# Redesigning a minibinder against holo-[acyl-carrier-protein] synthase

The target is bacterial holo-[acyl-carrier-protein] synthase, which attaches the phosphopantetheine arm to acyl carrier protein.

Target sequence: MAIYGVGIDLIRVERIRELFNKSPEKAMKRLFTGQECDYCLKKRDPAPCFAMRFSAKEAFAKALGTGIGKDVGWKDVEVVPDNLGKPEIRLSKKLREYCLQHGIISWHLSLTDDGEYGAALVVLEKREEKD

Starting design, a helical minibinder of 91 residues: MKEEKRREKILKKLKEFVENGIFYRVLAYRDDDDPLAKIAWKMIDISEEYYDDDMTEEEFLEKLSEEQRELFLEFIDKYDEFEKELRKRRR

This is the structural model for those sequences.
Amino acid sequence: MAIYGVGIDLIRVERIRELFNKSPEKAMKRLFTGQECDYCLKKRDPAPCFAMRFSAKEAFAKALGTGIGKDVGWKDVEVVPDNLGKPEIRLSKKLREYCLQHGIISWHLSLTDDGEYGAALVVLEKREEKD
Amino acid sequence: MKEEKRREKILKKLKEFVENGIFYRVLAYRDDDDPLAKIAWKMIDISEEYYDDDMTEEEFLEKLSEEQRELFLEFIDKYDEFEKELRKRRR
């Protein structure tokens, strides 16, 4: 097993809360999928949920080495709970194909927050080269 | 000639930056005292007043005053530096 890249991101939860207080509909529309919005809005305080998802998207782009922009959009990286409620990354078709073409075969996510900050770690695994 | 190059620069970026949440990206990482964050807030207000997802870049540009166009050009330049800074932090 080989590591393609690692990305980590740290974000202040209060920054995300302030964005949503001023521009809630457009910020959600630009930054998050409907599924992410549905999940986070069920929380008593949605801001940590959104902050960690924002951070996960940045961490993924850092691990890939591209940043957020033309090749990796906010909605190309979606954070969804698995059957046990653990957050994991789902990629758009476009980004999944990009990853596979570069030998990236799996992606791992860990999220945490302390109420003031949210953080995300992403690890990208690549195929082992023969020979 | 100079005006045409400035118009082209705006047209390349204006719709992209609004639709891809670039102003919000800056605000997530910069305090409100930061010059780039100040421009980002103003551009969010401008986009909320004028922008509709159905607009072309040309239609959106035509709704902006000369001062608002200059503000966006300043954002483009400062954002390039912001992105370079973020790339350095990943390495």
């Amino acid at each position: 097993m080989a590591i393609y890249g690692v990305g980590i991101d740290l974000i202040r939860v209060e920054r995300i809360r302030e964005l949503f207080n001023k521009s809630p509909e457009k910020a959600m529309k630009r930054l998050f999928t409907g599924q992410e919005c549905d999940y986070c809005l069920k929380k008593r305080d949605p801001a940590p949920c959104f902050a960690m998802r924002f951070s996960a998207k940045e961490a993924f782009a850092k691990a890939l080495g591209t940043g957020i922009g033309k090749d990796v959009g906010w909605k190309d990286v979606e954070v969804v709970p698995d059957n046990l409620g653990k957050p994991e990354i789902r990629l758009s078709k476009k980004l999944r194909e990009y990853c596979l073409q570069h030998g990236i075969i799996s992606w791992h996510l860990s999220l945490t927050d302390d109420g003031e900050y949210g953080a995300a770690l992403v690890v990208l695994e690549k195929r082992e080269e023969k020979d | 000639m100079k005006e045409e190059k400035r118009r082209e620069k705006i047209l390349k970026k204006l719709k992209e930056f609004v639709e891809n949440g670039i102003f919000y990206r800056v605000l997530a990482y910069r305090d409100d005292d930061d010059p780039l964050a100040k421009i980002a807030w103003k551009m969010i207000d401008i986009s909320e007043e004028y922008y509709d997802d159905d607009m072309t870049e040309e239609e959106f540009l035509e709704k902006l005053s000369e001062e608002q166009r200059e503000l966006f050009l300043e954002f483009i330049d400062k954002y390039d530096e912001f992105e370079k800074e973020l790339r350095k932090r990943r390495r």

Every structure and every verdict on binding here comes from computation, with nothing measured.

The binder's second helix lies at the centre of the interface. Its Tyr24 rests against the target's helical surface around Leu19 and Leu31, its Arg25 pairs with target Glu58, and its Ala28 and Tyr29 cover target Phe54. Around this core, acidic binder residues meet the target's Arg12, Arg15, Lys22, Lys29 and Arg30. This design is the current lead to begin with, and each mutant is built from the current lead and compared with it.

1. The changes are Val18 to Glu, Ile44 to Leu and Glu83 to Met. Val18's backbone hydrogen-bonds to target Arg30, while the other two graze target Ser23 and Ile68. Computed binding holds about level, so the current lead stays. Glu18 adds a salt bridge to target Arg30 and Leu44 meets target Lys22 and Ser23, but contacts lost elsewhere may offset these.

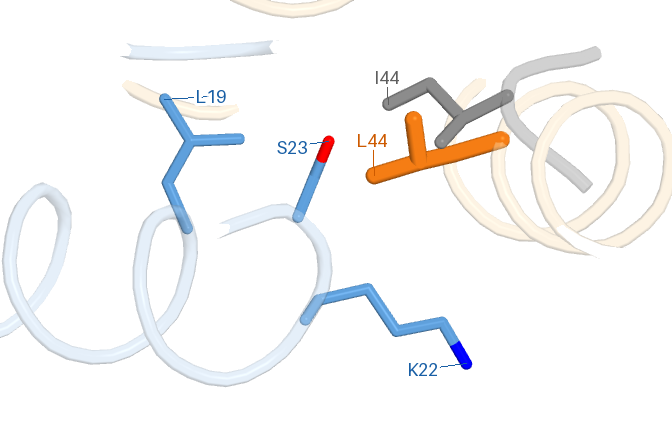
Ile44 to Leu beside target Leu19, Lys22 and Ser23, with the old side chain gray, the new one orange and target residues blue. In every panel, a dashed line is a polar contact in that particular model; only those that persist from model to model count as bonds in the text.

2. This mutant combines Glu19 to Ser, Arg25 to Met and Trp41 to Leu. Glu19 skims target Arg30, Arg25 touches target Glu58, Ile68 and Trp74, and Trp41 covers target Leu19 and Lys22. It is predicted to bind more weakly and is dropped. The model cannot place it reliably, so no contacts explain the loss.

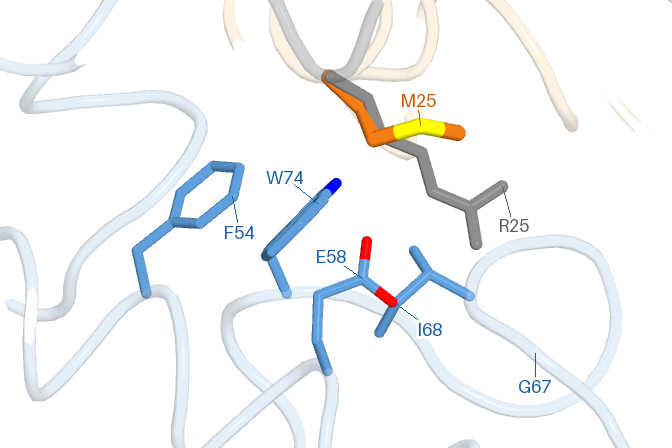
Arg25 to Met near target Phe54, Glu58, Ile68 and Trp74.

3. Next come Arg25 to Leu, Ile44 to Ala and Arg90 to Lys. Only Arg25, paired with target Glu58, starts with substantial contacts. Expected affinity is about the same, and the current lead stands. Leu25 lies against target Phe54 and Trp74, suggesting that hydrophobic packing can stand in for the salt bridge.

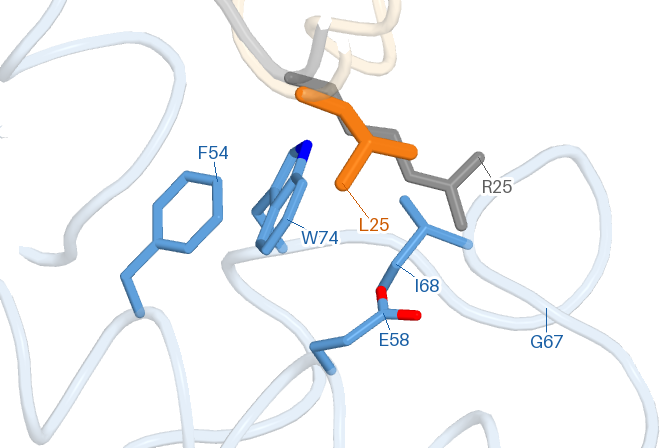
Arg25 to Leu near target Phe54, Glu58 and Trp74.

4. Asp45 to His alters a third-helix residue that pairs with target Lys22. Predicted binding hardly moves, and the change is not kept. His45 makes no lasting contact, so that salt bridge seems dispensable.

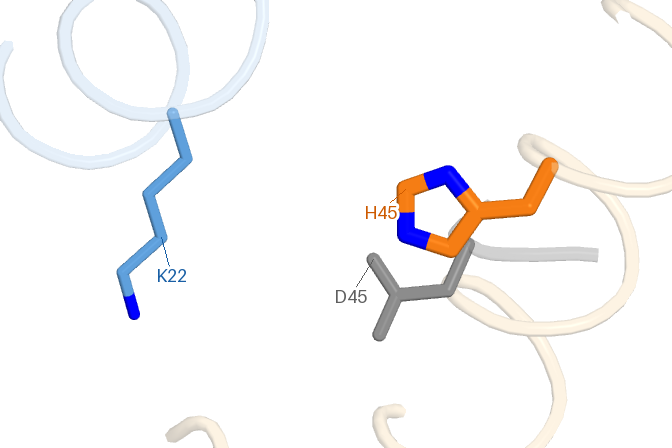
Asp45 to His beside target Lys22.

5. Here the changes are Asp32 to Glu, Glu48 to Ile and Arg90 to His. Asp32 pairs with target Arg15, Glu48 touches target Ser23 and Lys26, and Arg90 brushes the region around target Lys62. The mutant is predicted to bind about equally and is set aside. It docks differently, with Ile48 on target Leu19, Ala27 and Arg30 and His90 on target Thr66, perhaps compensating for the lost salt bridge.

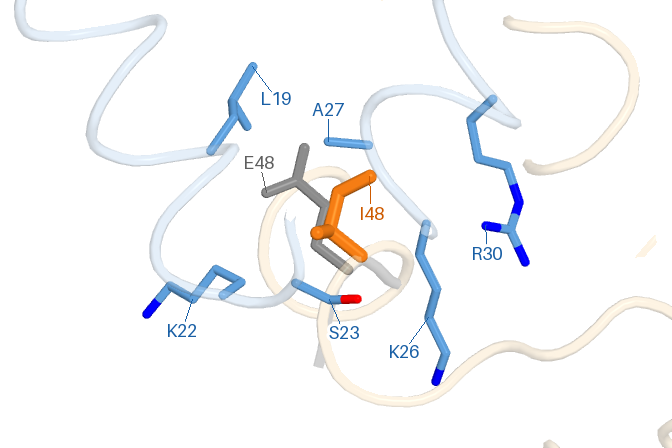
Glu48 to Ile near target Leu19, Ala27 and Arg30, with the old binder laid onto the new pose.

6. Leu27 to Glu, Tyr29 to His and Ser47 to Trp arrive together. Leu27 leans on target Leu19, Tyr29 hydrogen-bonds to target Asp9 while covering Ile11 and Phe54, and Ser47's backbone engages target Lys26. Computed binding goes down, and the mutant is discarded. No trustworthy pose emerges, though putting polar groups against hydrophobic surface is a plausible cost.

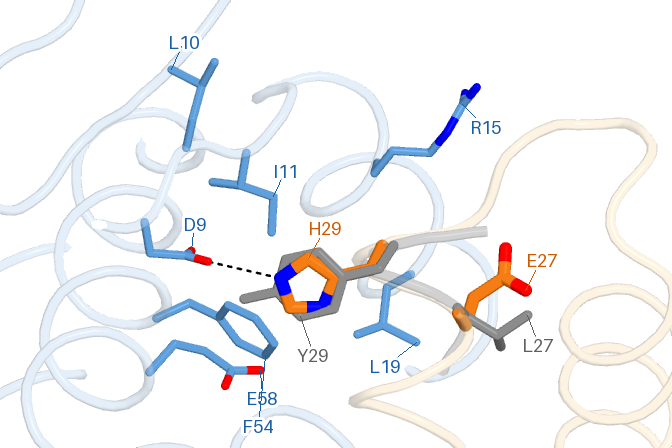
Tyr29 to His and Leu27 to Glu near target Asp9, Arg15, Leu19 and Phe54.

7. This mutant carries Val18 to Ile, Lys78 to Leu and Arg90 to Asn. Val18's backbone bonds to target Arg30, Lys78 has no steady partner, and Arg90 only brushes the target. Affinity is expected to stay similar, leaving the current lead in place. Asn90 hydrogen-bonds to target Lys62 while Ile18 loses the backbone bond, possibly an even trade.

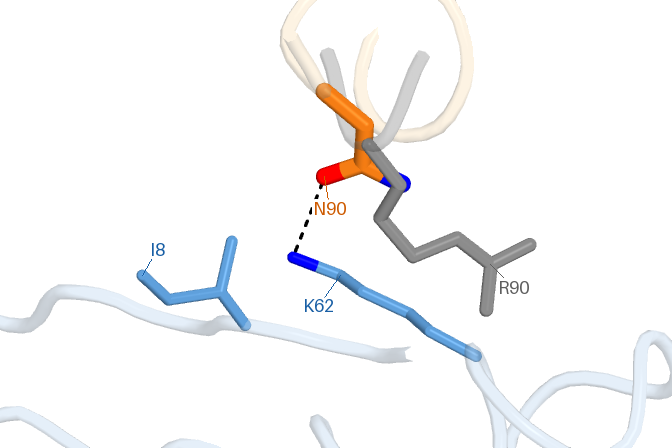
Arg90 to Asn near target Ile8 and Lys62, with the old binder laid onto the new pose.

8. Ile22 to Met accompanies Arg90 to Ser. Ile22 has no steady contact, and Arg90 grazes target Lys62 and the following loop. The mutant is predicted to bind more tightly and becomes the current lead. Met22 reaches target Ile68, and Ser90 hydrogen-bonds to target Lys62. Asn90 makes that bond without a net gain, which hints that methionine's reach matters, but neither change is tested alone.

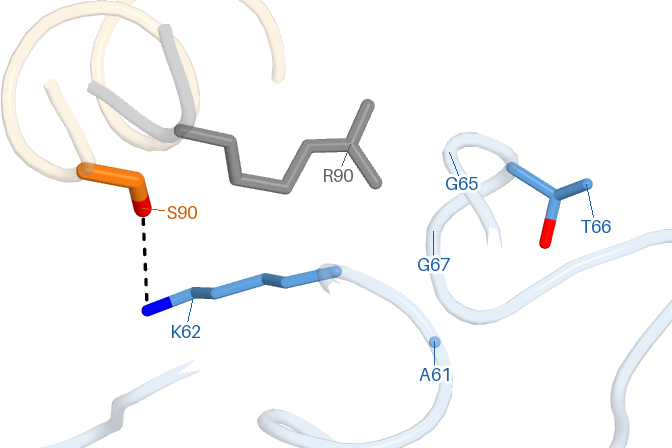
Arg90 to Ser near target Lys62, Gly65 and Thr66.

9. The binder now takes Tyr29 to Phe, Arg30 to Ala and Asp53 to Ala. Tyr29 hydrogen-bonds to target Asp9 and Glu58, binder Arg30's backbone bonds to target Arg15, and Asp53 pairs with target Arg30. The set is expected to reduce affinity and is dropped. Phe29 still packs and Ala30 keeps the backbone bond, so the missing hydroxyl or the lost salt bridge is the likelier cause.

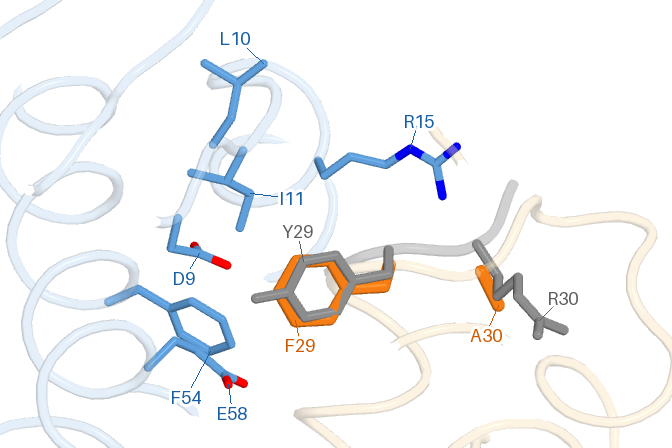
Tyr29 to Phe and Arg30 to Ala near target Asp9, Arg15, Phe54 and Glu58.

10. Asn20 to Asp is paired with Tyr29 to Leu. Asn20's backbone bonds to target Trp74, and Tyr29 engages target Asp9, Phe54 and Glu58. Computed binding falls, so neither is kept. Asp20 preserves its bond, whereas Leu29 retains only the contact with Phe54, again pointing to tyrosine's hydrogen bonds.

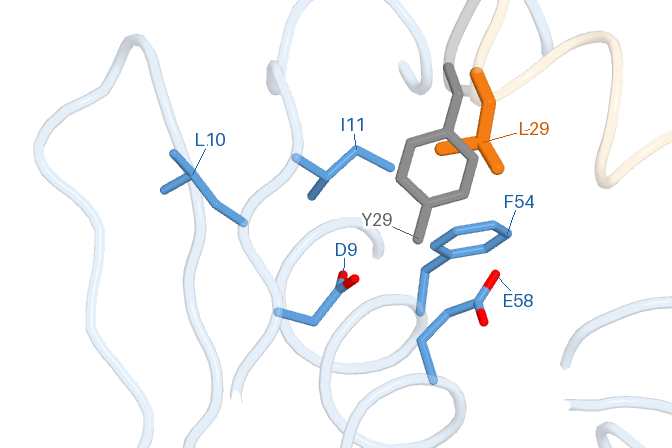
Tyr29 to Leu near target Asp9, Phe54 and Glu58.

11. Three loop changes follow: Gly21 to His, Arg30 to Leu and Asp31 to Met. Gly21 lies close to target Arg30, Leu31 and Trp74, while the others hold target Arg15 by a backbone bond and a salt bridge. The mutant is predicted to bind far more weakly and is discarded. Without a dependable pose, the cause remains unclear.

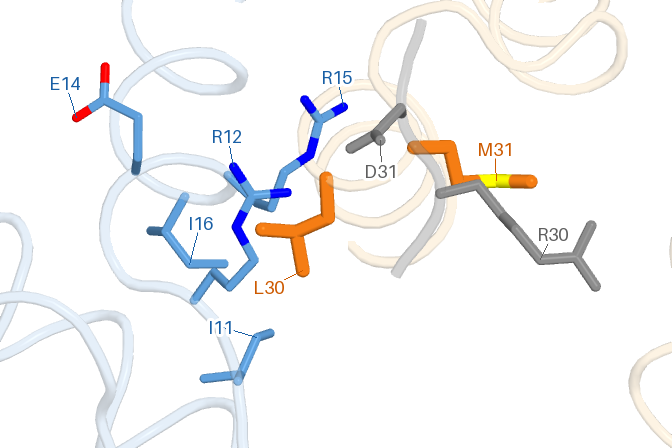
Arg30 to Leu and Asp31 to Met near target Arg12 and Arg15, with the mutant laid onto the earlier pose.

12. The changes are Val18 to Ile, Tyr24 to Glu and Asp77 to Glu. Val18 now grazes target Arg30, Tyr24 spreads across target Leu19, Ser23, Lys26, Ala27, Arg30 and Leu31, and Asp77 lacks a partner. Computed binding goes up, making this the current lead. Glu24 still touches target Leu19 and Leu31 and pairs with target Arg30, which also bonds to Ile18's backbone and to Ser47. Fuller engagement of that arginine may explain the gain.

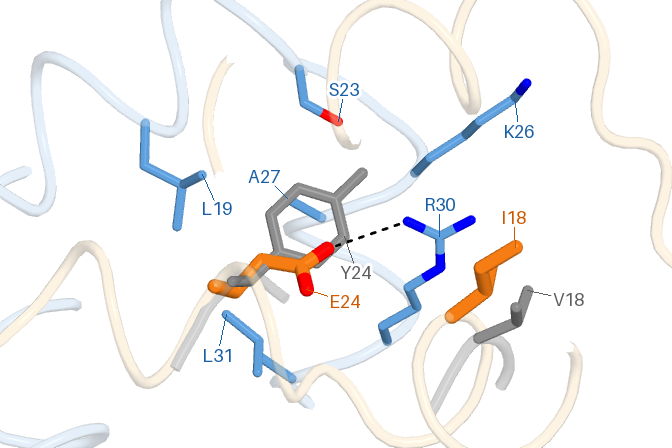
Tyr24 to Glu and Val18 to Ile near target Leu19, Arg30 and Leu31.

13. Glu24 to Tyr comes with Ser47 to Thr. Both old residues bond to target Arg30, and Ser47's backbone also holds target Lys26. The pair is predicted to diminish binding and is dropped. Tyr24 regains its broad footprint and Thr47 loses steady contact, so giving up those polar bonds may be the cost.

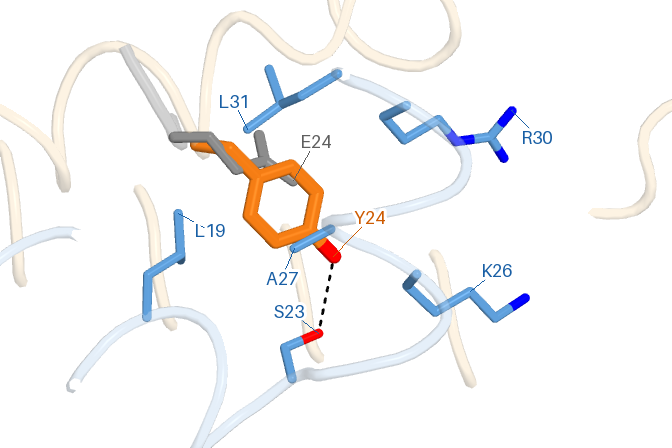
Glu24 to Tyr near target Ser23, Lys26 and Arg30.

14. This mutant has Gly21 to Ile and Arg25 to Glu. Gly21 skims target Trp74, and Arg25 pairs with target Glu58. Expected affinity drops, and the current lead stays. Ile21 gains packing, but Glu25 puts a negative charge beside Glu58, and Glu24 loses its bridge to target Arg30. Repulsion probably contributes, perhaps alongside crowding by Ile21.

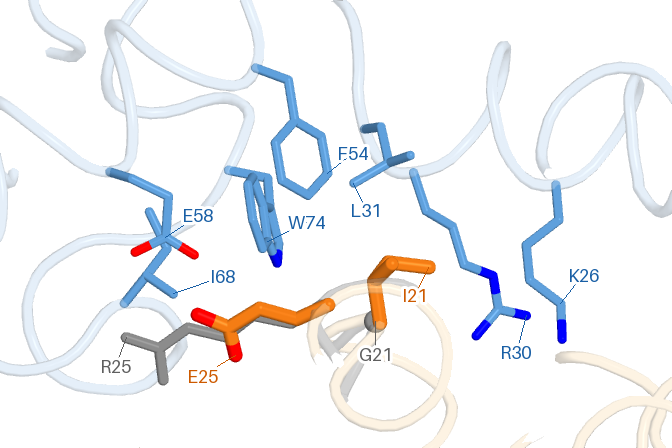
Arg25 to Glu and Gly21 to Ile near target Arg30, Glu58 and Trp74.

15. Glu24 to Tyr is combined with Ala37 to Gly. Glu24 pairs with target Arg30, while Ala37 makes no steady contact. Predicted binding is weaker, so neither is carried forward. Tyr24 packs broadly, but the salt bridge and Ser47's bond to that arginine disappear. Glycine could also loosen the third helix.

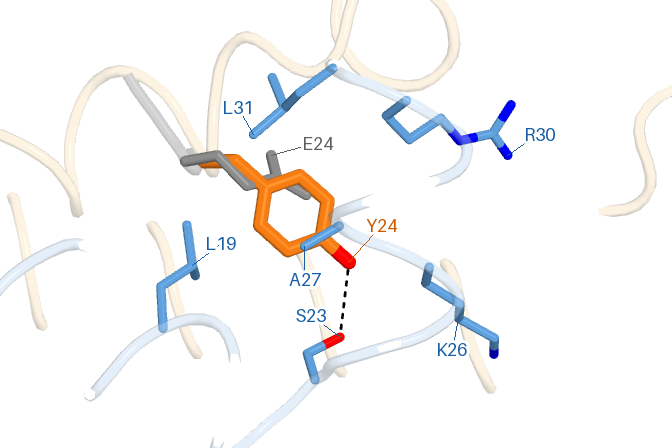
Glu24 to Tyr near target Leu19, Ala27 and Arg30.

16. Next are Asn20 to Leu, Leu27 to Arg and Glu48 to Ala. The first two make backbone bonds to target Trp74 and Arg15 respectively, and Glu48 bonds to target Ser23. Together they are expected to reduce affinity and are set aside. Leu20 keeps its bond, while Ala48 nearly loses contact. Arg27 pairs with target Glu18 but sits near target Arg15, which loses its links to binder Arg30 and Asp32, possibly through repulsion.

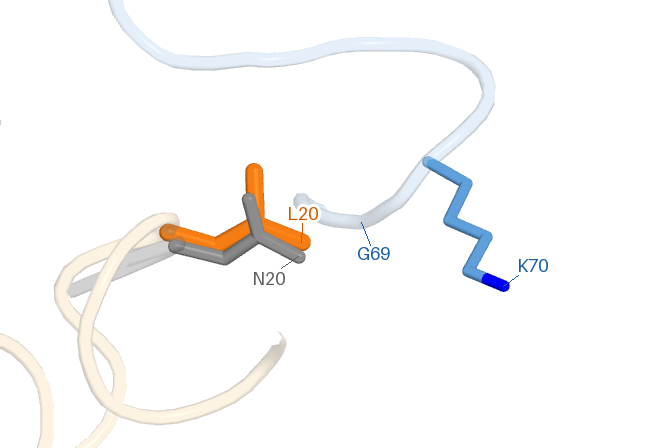
Asn20 to Leu near target Gly69 and Lys70.

17. The binder receives Leu27 to Ile, Trp41 to Phe and Glu83 to Phe. Leu27's backbone holds target Arg15, Trp41 covers target Glu18, Leu19 and Lys22, and Glu83 grazes target Gly67. Computed binding declines, and the current lead remains. Ile27 and Phe83 gain packing, but Phe41 reaches only Lys22, making the smaller ring a reasonable suspect.

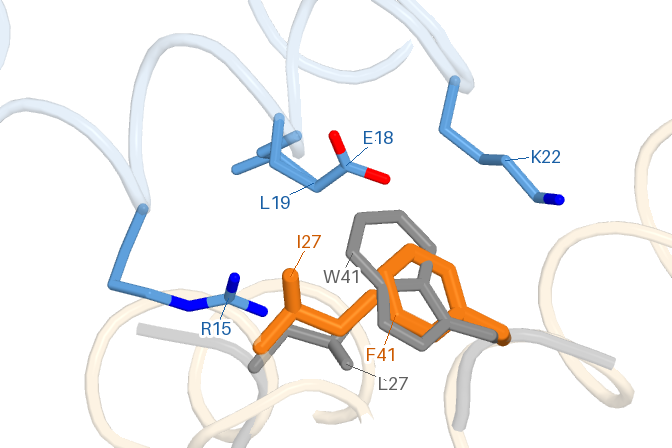
Trp41 to Phe and Leu27 to Ile near target Arg15, Glu18, Leu19 and Lys22.

18. Glu24 to Tyr is made alone, replacing a residue that touches target Leu19, Arg30 and Leu31. It is predicted to diminish binding and is not kept. Tyr24 touches more of the target and hydrogen-bonds to its Ser23, yet forfeits the salt bridge. This isolates a preference for glutamate over tyrosine, which could also account for mutants 13 and 15.

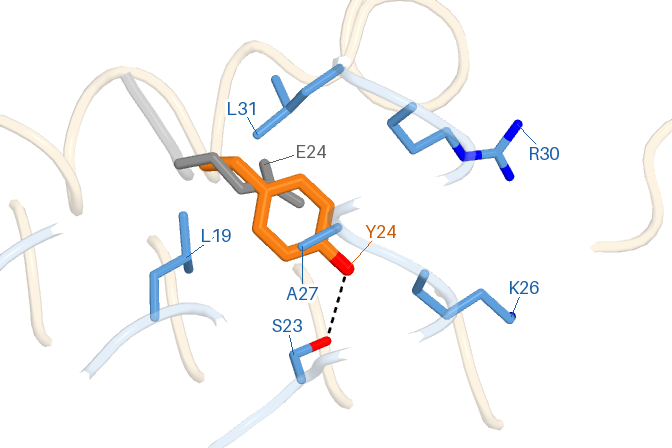
Glu24 to Tyr near target Ser23, Arg30 and Leu31.

19. Glu24 to Ile replaces the same partner of target Arg30. The change is predicted to boost binding, and the mutant becomes the current lead. Ile24 nestles against target Ala27, Met28 and Leu31, so the salt bridge is not required. A compact hydrophobic side chain probably fits this patch best, reaching Met28 as neither glutamate nor tyrosine does.

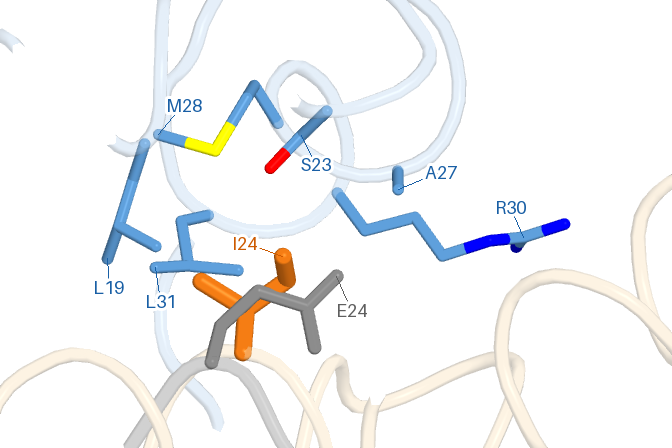
Glu24 to Ile near target Ala27, Met28 and Leu31.

Mutant 19 is the best design overall. It has a confidently modelled interface and is predicted to bind far more tightly than the start. It carries Val18 to Ile, Ile22 to Met, Tyr24 to Ile, Asp77 to Glu and Arg90 to Ser.

Final sequence: MKEEKRREKILKKLKEFIENGMFIRVLAYRDDDDPLAKIAWKMIDISEEYYDDDMTEEEFLEKLSEEQRELFLEFIEKYDEFEKELRKRSR

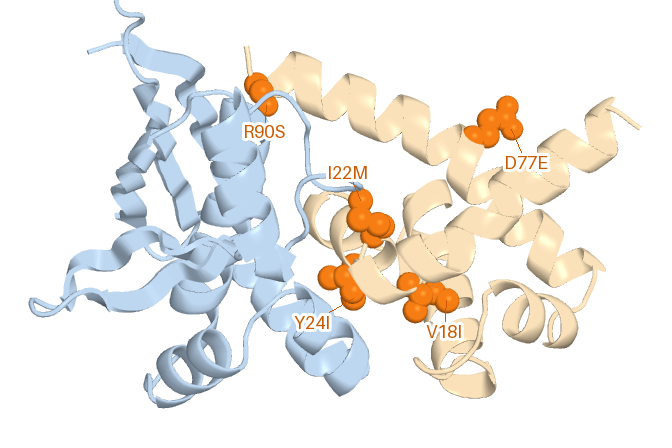
The final complex, with the target pale blue, the binder pale orange and side chains that differ from the start as orange spheres.

Against this target, the predictions favor a binder anchored by its second helix. The clearest preference is at binder position 24, where isoleucine facing target Ala27, Met28 and Leu31 outperforms glutamate, and glutamate outperforms tyrosine. Evidence from combined changes is less direct. It favors Tyr29, with its ring on target Phe54 and its hydroxyl toward Asp9, along with arginine or leucine at position 25, a hydrophobic residue at 27 and the broad Trp41 over target Leu19 and Lys22. Met22 and Ser90 help as a pair, touching target Ile68 and Lys62, while the acidic loop residues Asp31 and Asp32 complement target Arg12 and Arg15. The predictions argue against like charges beside target Glu58 or Arg15, against replacing binder Tyr29 or shrinking Trp41, and against assuming that a side chain fits better because it touches more residues.